# Shaping a nanobody against a TrfB-related DNA-binding protein

The target is a TrfB-related DNA-binding protein from an unclassified Ideonella.

Target sequence: MKMTEAQFDCIAELIRSKDPARQGARLVLLHDVPNAEAARSVGVTPQSVHRATKRFVEVHERLRRLYK

Starting nanobody, numbered sequentially along the chain: QVQLVESGGGLVQAGGSLRLSCVVSGSSSLGFYMGWYRQAPGKQRELVAAIGYQGSTEYVDSVKGRFTISKDNAKKTVYLQMNSLKPEDTADYFCNLRYSKTSTKQVWGQGTQVTVSS

The two are predicted to dock like this:
């Protein structure tokens, strides 16, 4: 299930995610932008965006399991 | 879903100034590639100014030195300051958002009319 804007923002606060990598993750996870394109858009490496997206997805999936 | 609402258009005398605003809703940030386009009657819509996430700006030659694009991340607002307005600047002005510079996905506002009288 796709992460909502509100879920993304909550997780960002919990894991203390910060721009520019946070914005890269937002483009990938909420707006279906390819990882490399998101990295170029925000001025970071593709690896940085990938690490950020993994952090968000891992927390999101853990929370989904806990609250179900 | 992201939505754009323009404001600040109106009637102004040549040589005057206006500031257009574009408020972004449906996102908690302005991390997108954003711009202002304009369309005069019978003409194609043209880029006026654009601003990237990293703050780089682009302008069409006819507005350089007169128009300034800027953003306020806290207010989720993109501005177009228009100085030294000329009758040829008369057009509908549209805010545009791309999810990235090369993305084909984009969002348009409804537009705000600017009329410059001589």
């Amino acid at each position: 299930m796709k992460m909502t804007e509100a879920q993304f923002d909550c997780i960002a606060e919990l894991i203390r995610s910060k721009d520019p990598a946070r914005q890269g993750a937002r483009l990938v996870l909420l707006h279906d932008v390819p990882n490399a394109e998101a990295a170029r858009s925000v001025g970071v490496t593709p690896q940085s965006v990938h690490r950020a997206t993994k952090r968000f997805v891992e927390v999101h999936e853990r929370l989904r399991r806990l609250y179900k | 879903q992201v939505q754009l609402v323009e404001s600040g258009g109106g009637l102004v005398q040549a040589g005057g100034s206006l500031r257009l605003s574009c408020v972004v809703s449906g996102s908690s940030s302005l991390g997108f590639y954003m711009g202002w386009y304009r369309q005069a009657p019978g003409k194609q819509r043209e880029l006026v100014a654009a601003i990237g996430y990293q703050g780089s700006t682009e302008y069409v030659d006819s507005v350089k030195g007169r128009f300034t694009i800027s953003k306020d991340n806290a207010k989720k607002t993109v501005y177009l300051q228009m100085n030294s307005l000329k009758p040829e600047d008369t057009a509908d002005y549209f805010c545009n958002l791309r999810y990235s510079k090369t993305s084909t996905k984009q969002v348009w506002g409804q537009g705000t009319q600017v009329t410059v009288s001589s």

Every verdict on binding comes from assessing the interface of a predicted structure, so both structures and outcomes are computed rather than measured.

## CDR3 beside target E37 and R40

T102W, in the binder's CDR3 loop, is predicted to improve binding. The starting design cannot be placed reliably on the target, whereas this mutant rests W102 against target E37 and R40. The broad indole ring plausibly covers the nonpolar stems of these charged side chains. This mutant becomes the reference, the best design so far, on which new mutants are built and against which they are judged.

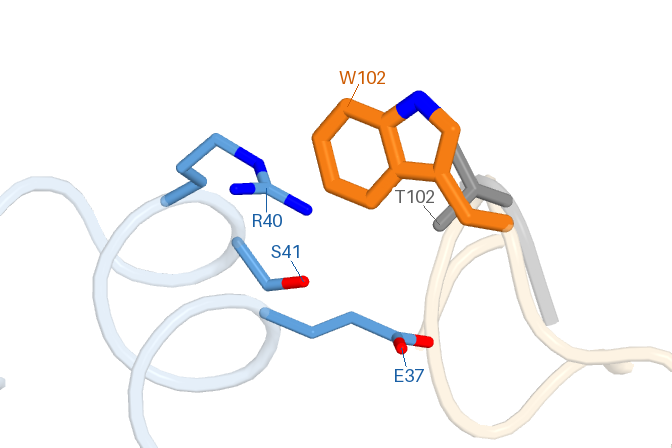
T102W with target E37, R40 and S41, showing the old side chain in gray, the new in orange and target residues in blue. Here and below, any dashes link polar atoms that lie close in one sampled model; the text follows the consensus of the predictions, so the two can differ.

## CDR1 and CDR2 along the target's helices

G31A is a poorer predicted binder. In the reference, the backbone of binder G31 hydrogen-bonds to target Q23. With alanine there is no dependable binding pose, and that contact does not explain why an added methyl group matters.

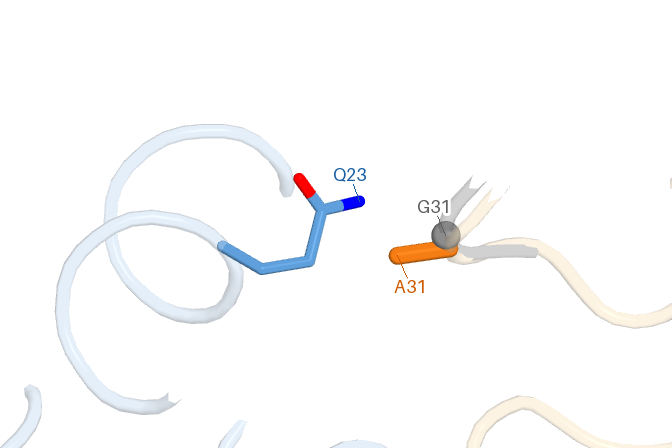
G31A beside target Q23.

Together, G31D, Y53A and Q54R are predicted to be neutral, so the reference stands. Binder D31 keeps the backbone bond to target Q23 and packs against it, but sits near the like charge of target D19. In CDR2, A53 gives up the tyrosine's packing on target Q23 and V42. Binder R54 lies against target V42 and G43, without the glutamine's bonds to the backbone of target R40 and S41. Gains and losses may cancel.

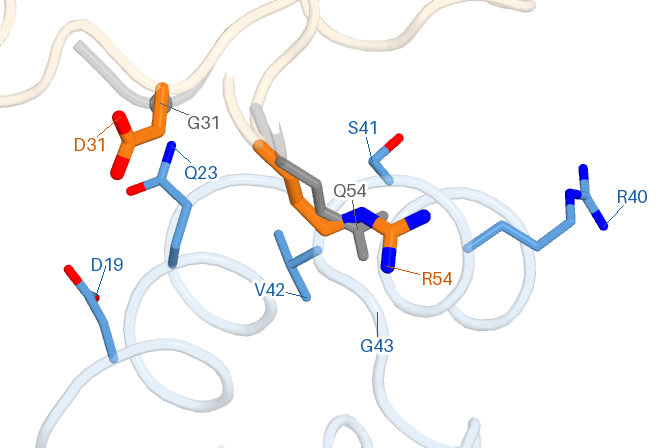
Q54R and G31D with target D19, Q23 and R40 through G43.

G26D is predicted to impair binding. Binder G26 only grazes target E5, and the mutant has no reliable pose. Repulsion from that glutamate, or the loss of glycine's backbone freedom, could be responsible.

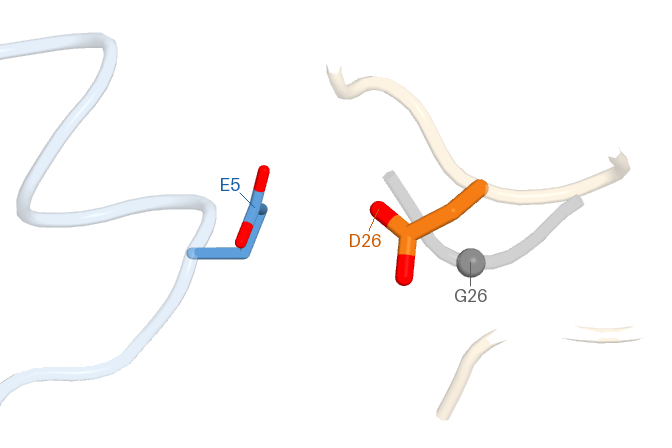
G26D near target E5.

## The aromatic residues of CDR3

Y99R is expected to be a much weaker binder. Binder Y99 lies against target H31, while the arginine mutant cannot be placed with confidence. A flexible, charged side chain probably substitutes poorly for the ring's nonpolar surface.

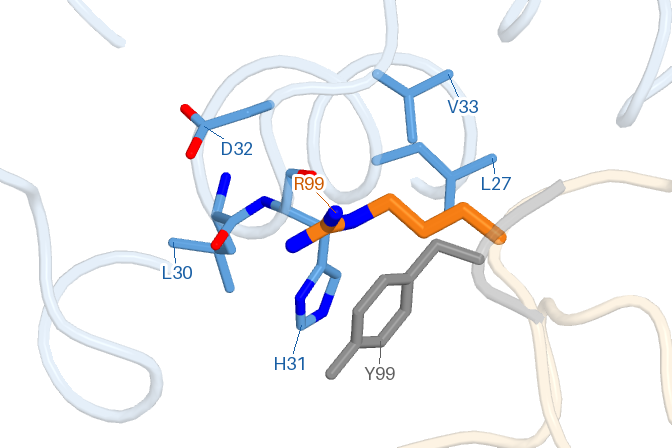
Y99R laid onto the reference pose, with target L27 and L30 through V33.

W102D leaves predicted binding about the same and is not kept. The aspartate trades packing on target R40 for a salt bridge, but it also lies against the negatively charged target E37. That repulsion may offset the new attraction.

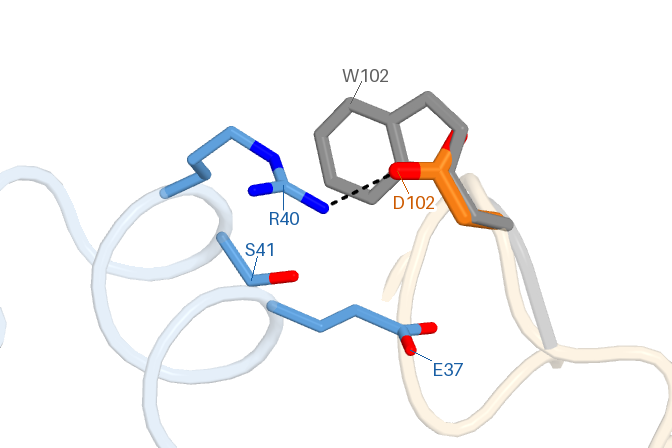
W102D with target E37, R40 and S41.

## CDR1 facing target E5, Q23 and R26

S28E is predicted to diminish binding. Binder S28 hydrogen-bonds to target E5, D9 and R26, and its backbone also bonds to that E5. The mutant has no trustworthy pose. Glutamate is probably too long for this network, and it would bring negative charge between acidic residues.

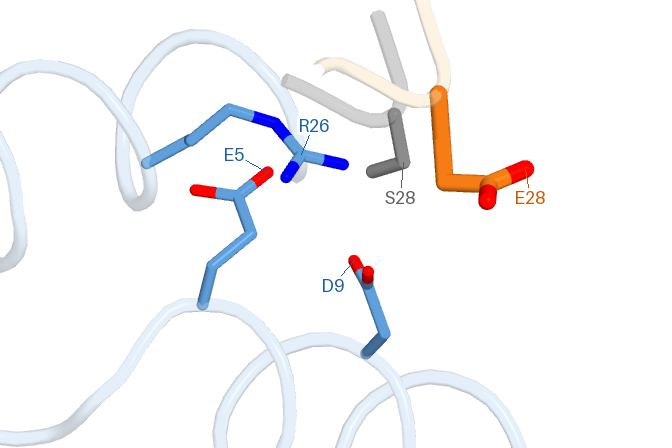
S28E with target E5, D9 and R26.

G31P is predicted to boost binding greatly. Glycine's backbone bond to target Q23 gives way to proline packing against target Q23, R26 and L27. Binder F32 also gains contact with target H31, although binder S100 loses packing and S103 a backbone bond at target E37. The compact ring may both fill space against the helix and hold CDR1 in a suitable shape. The reference now carries G31P and T102W.

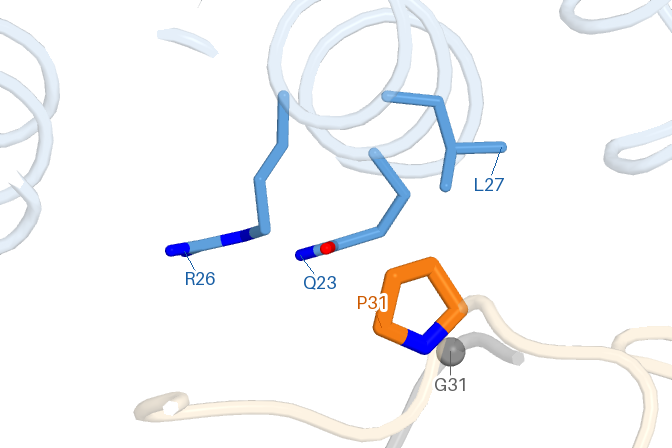
G31P with target Q23, R26 and L27.

The combination of S27A, P31M and Y53W is a far poorer predicted binder. Binder position 27 makes only glancing contact either way. Binder M31 touches target D19 and Q23, with a backbone bond to the latter, but abandons target R26 and L27. Binder W53 extends its packing to target D19 and P20, and CDR3 gains contacts too. However, binder S29 loses its hydrogen bonds to target Q23 and R26, and binder Q54 its bond to the target R40 backbone. The added contacts apparently cannot make up for a disturbed CDR1.

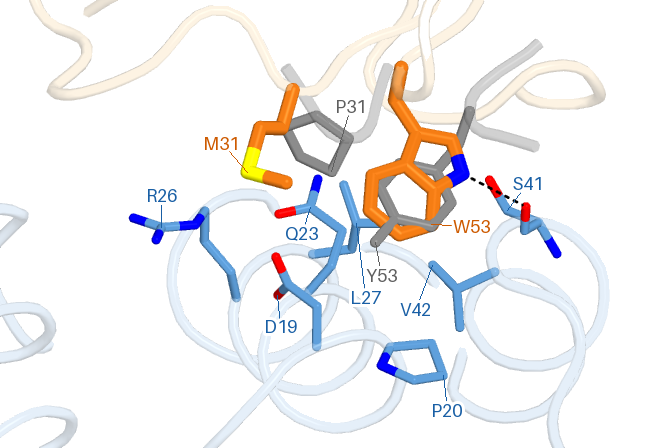
Y53W and P31M with target residues including D19, P20, Q23, R26 and V42.

## CDR3 around target V33 and E37

S103N is predicted to be neutral and is not adopted here. Serine merely brushes target E37, whereas asparagine bonds to it through both side chain and backbone, and binder S100 gains packing there. Such hydrogen bonds may yield little because they replace bonds to water.

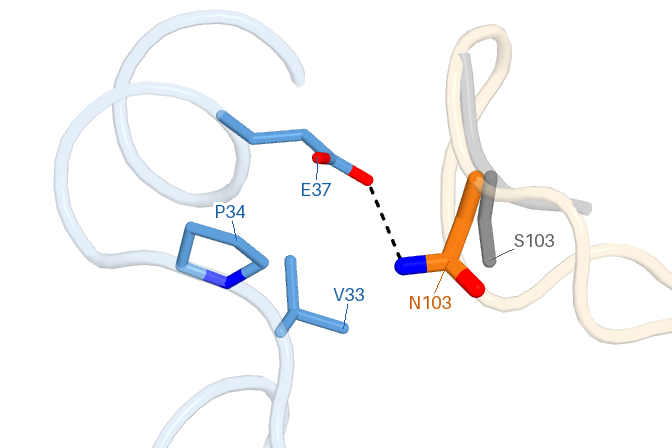
S103N with target V33, P34 and E37.

R98K also makes little difference to predicted binding. Neither side chain has a lasting contact with the target, and the positive charge is conserved. The reference keeps R98.

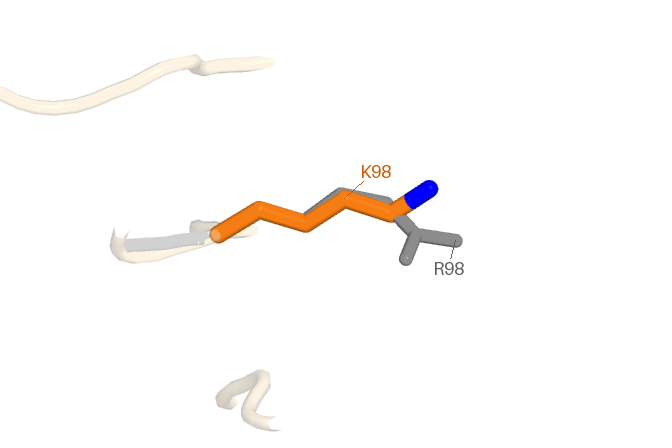
R98K, with no target residue near enough to draw.

Combining S29A, S100K and S103A is predicted to be strongly deleterious. Binder A29 lacks the hydroxyl that bonded to target Q23 and R26. Binder K100 lies against target V33 and E37, but loses serine's hydrogen bond to the glutamate and forms no salt bridge. Binder A103 makes no steady contact, and W102 comes away from target E37 and R40. Both loops lose interactions, so no single mutation can be blamed.

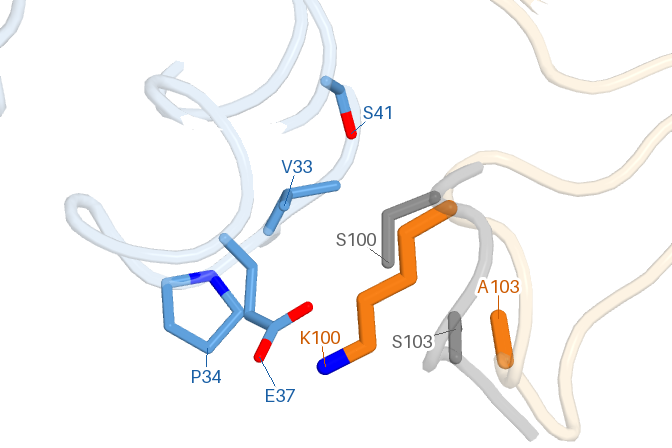
S100K and S103A with target V33, P34, E37 and S41.

## CDR1 and its neighboring loops

With S28N, Y53K and W102E, the nanobody is expected to be a far weaker binder. No reliable pose remains. The mutations replace the serine bonded to target E5, D9 and R26, the ring on target Q23 and V42, and the ring on target E37 and R40. Binder positions 53 and 102 tolerate other replacements in earlier mutants, which casts suspicion on S28N without isolating it.

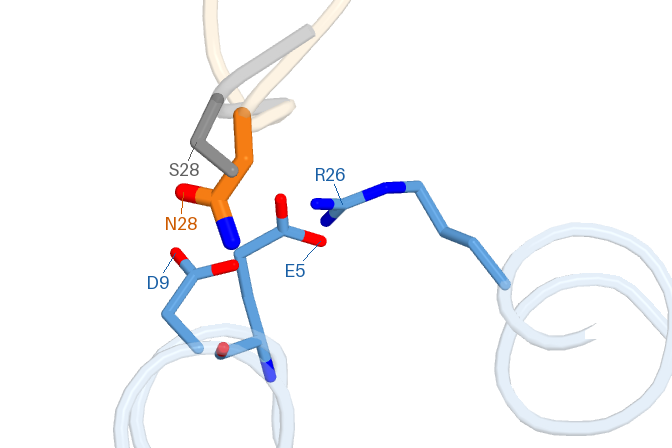
S28N laid onto the reference pose, with target E5, D9 and R26.

P31M alone is predicted to impair binding severely. Proline's packing on target Q23, R26 and L27 disappears, and methionine finds no stable partner. Binder S28 also loses its bonds to target E5 and R26, and extra CDR3 packing does not compensate. This suggests that proline helps position its neighbors in the loop.

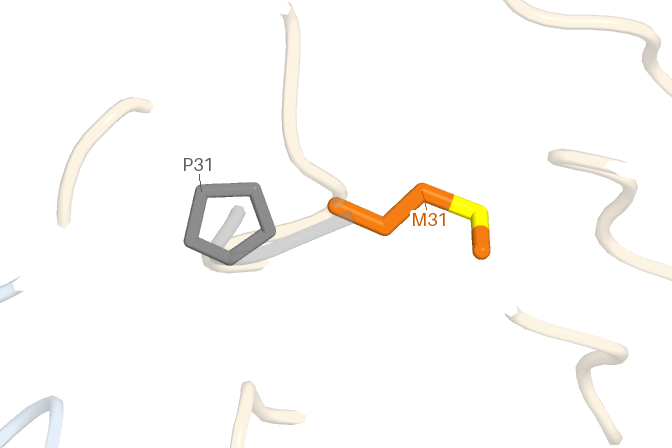
P31M, with the old binder laid onto the new pose and no target residue near enough to draw.

P31K is a much poorer predicted binder. Where proline sat against the target helix, lysine leaves the pose uncertain. Its charge may be unwelcome near target R26, but uncharged methionine also fares badly, so loss of the compact ring is the simpler inference.

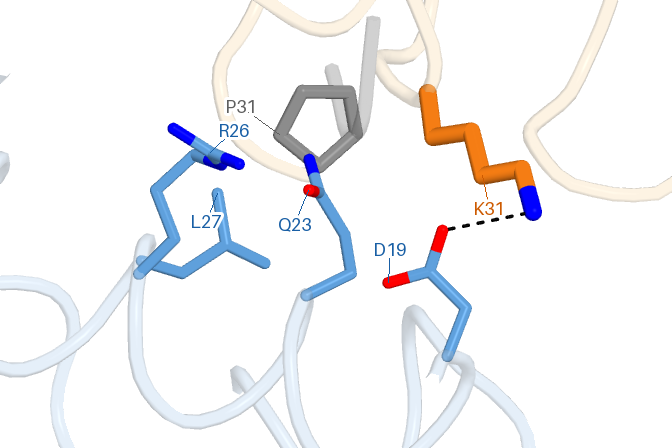
P31K with target D19, Q23, R26 and L27.

## From target Q23 across to E37 and R40

S29H, Y99W and W102Y together are predicted to diminish binding sharply. Binder H29 packs against target Q23 and R26 but hydrogen-bonds only to the arginine. Binder W99 reaches target V33 as well as H31, while binder Y102 retains target R40 and loses E37. Each mutant that replaces binder S29 fares badly, though always alongside other mutations, so the serine's importance remains an inference.

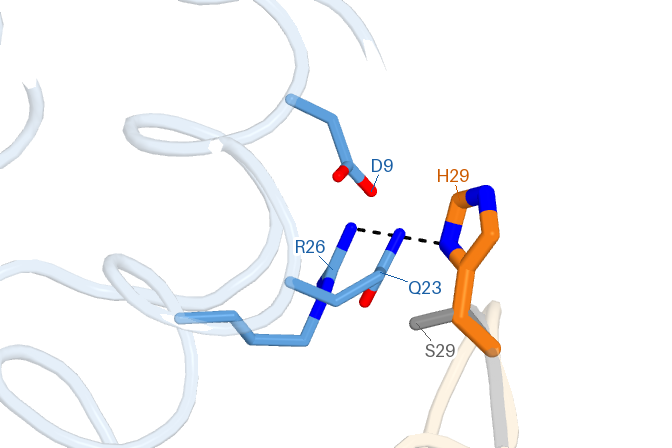
S29H with target D9, Q23 and R26.

G52D, Y99L and S103N are jointly predicted to be beneficial. Binder position 52 has no persistent target contact before or after. Binder L99 keeps contact with target H31 and adds V33, a natural partner for an aliphatic side chain. Binder N103 bonds to and packs against target E37.

Elsewhere, binder Y53, S100 and W102 gain packing on target P20, E37 and S41, respectively. Binder S28, Q54 and W102 lose their respective contacts with target R26, R40 and E37. Since S103N alone is neutral, leucine is a tempting explanation, but an indirect effect of D52 or cooperation among the mutations is also possible. All three enter the reference.

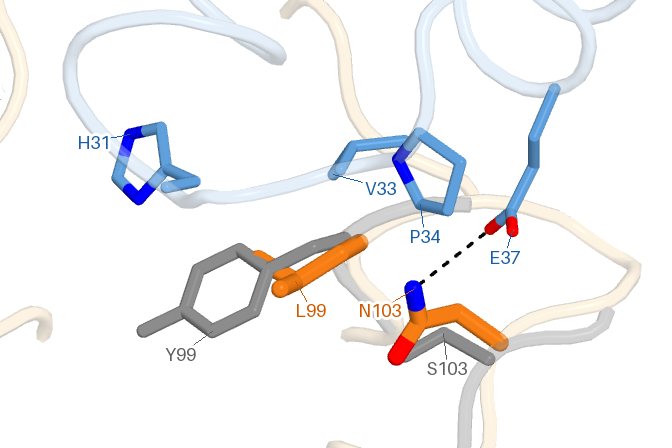
Y99L and S103N with target H31, V33, P34 and E37.

N103Q is predicted to leave binding essentially unchanged and is not retained. The longer amide makes the same kinds of contact with target E37. Binder W102 regains packing on that glutamate, while binder P31 loses it on target Q23.

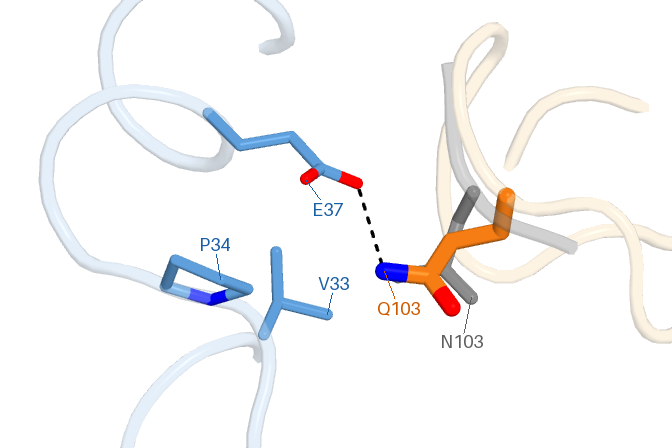
N103Q with target V33, P34 and E37.

## The whole interface

The best design carries G31P, G52D, Y99L, T102W and S103N. It is a far better predicted binder than the start, with a confidently modelled interface.

Final sequence: QVQLVESGGGLVQAGGSLRLSCVVSGSSSLPFYMGWYRQAPGKQRELVAAIDYQGSTEYVDSVKGRFTISKDNAKKTVYLQMNSLKPEDTADYFCNLRLSKWNTKQVWGQGTQVTVSS

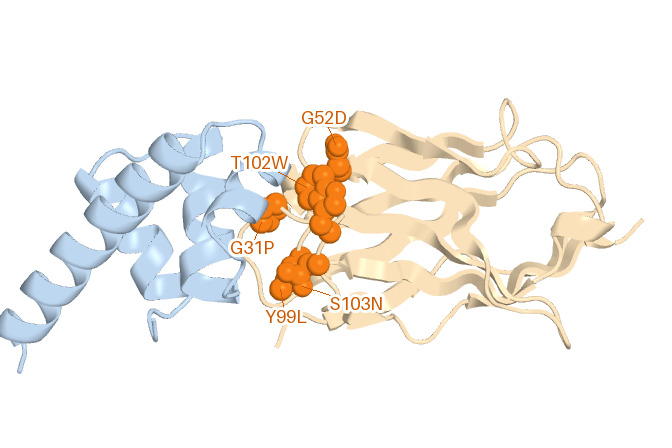
The final complex, with the target pale blue, the binder pale orange and side chains that differ from the start as orange spheres.

In CDR1, the predictions favor proline at binder position 31, against target Q23, R26 and L27, with binder F32 covering target L27 and H31. They also favor small hydrogen-bonding side chains: binder S28 for target E5 and D9, and probably binder S29 for target Q23 and R26.

In CDR2, Y53 and Q54 meet the surface around target V42, though they appear more replaceable. In CDR3, the predictions favor a nonpolar residue such as leucine at 99 for target H31 and V33, and uncharged polar residues at 100 and 103 for target E37. Tryptophan at binder position 102 suits target R40, with aspartate a comparable alternative where it is tried.

The predictions argue against acidic residues at binder positions 26 and 28, arginine at 99, and alanine, methionine or lysine at 31. They also discourage gaining contacts elsewhere at the cost of CDR1's fit.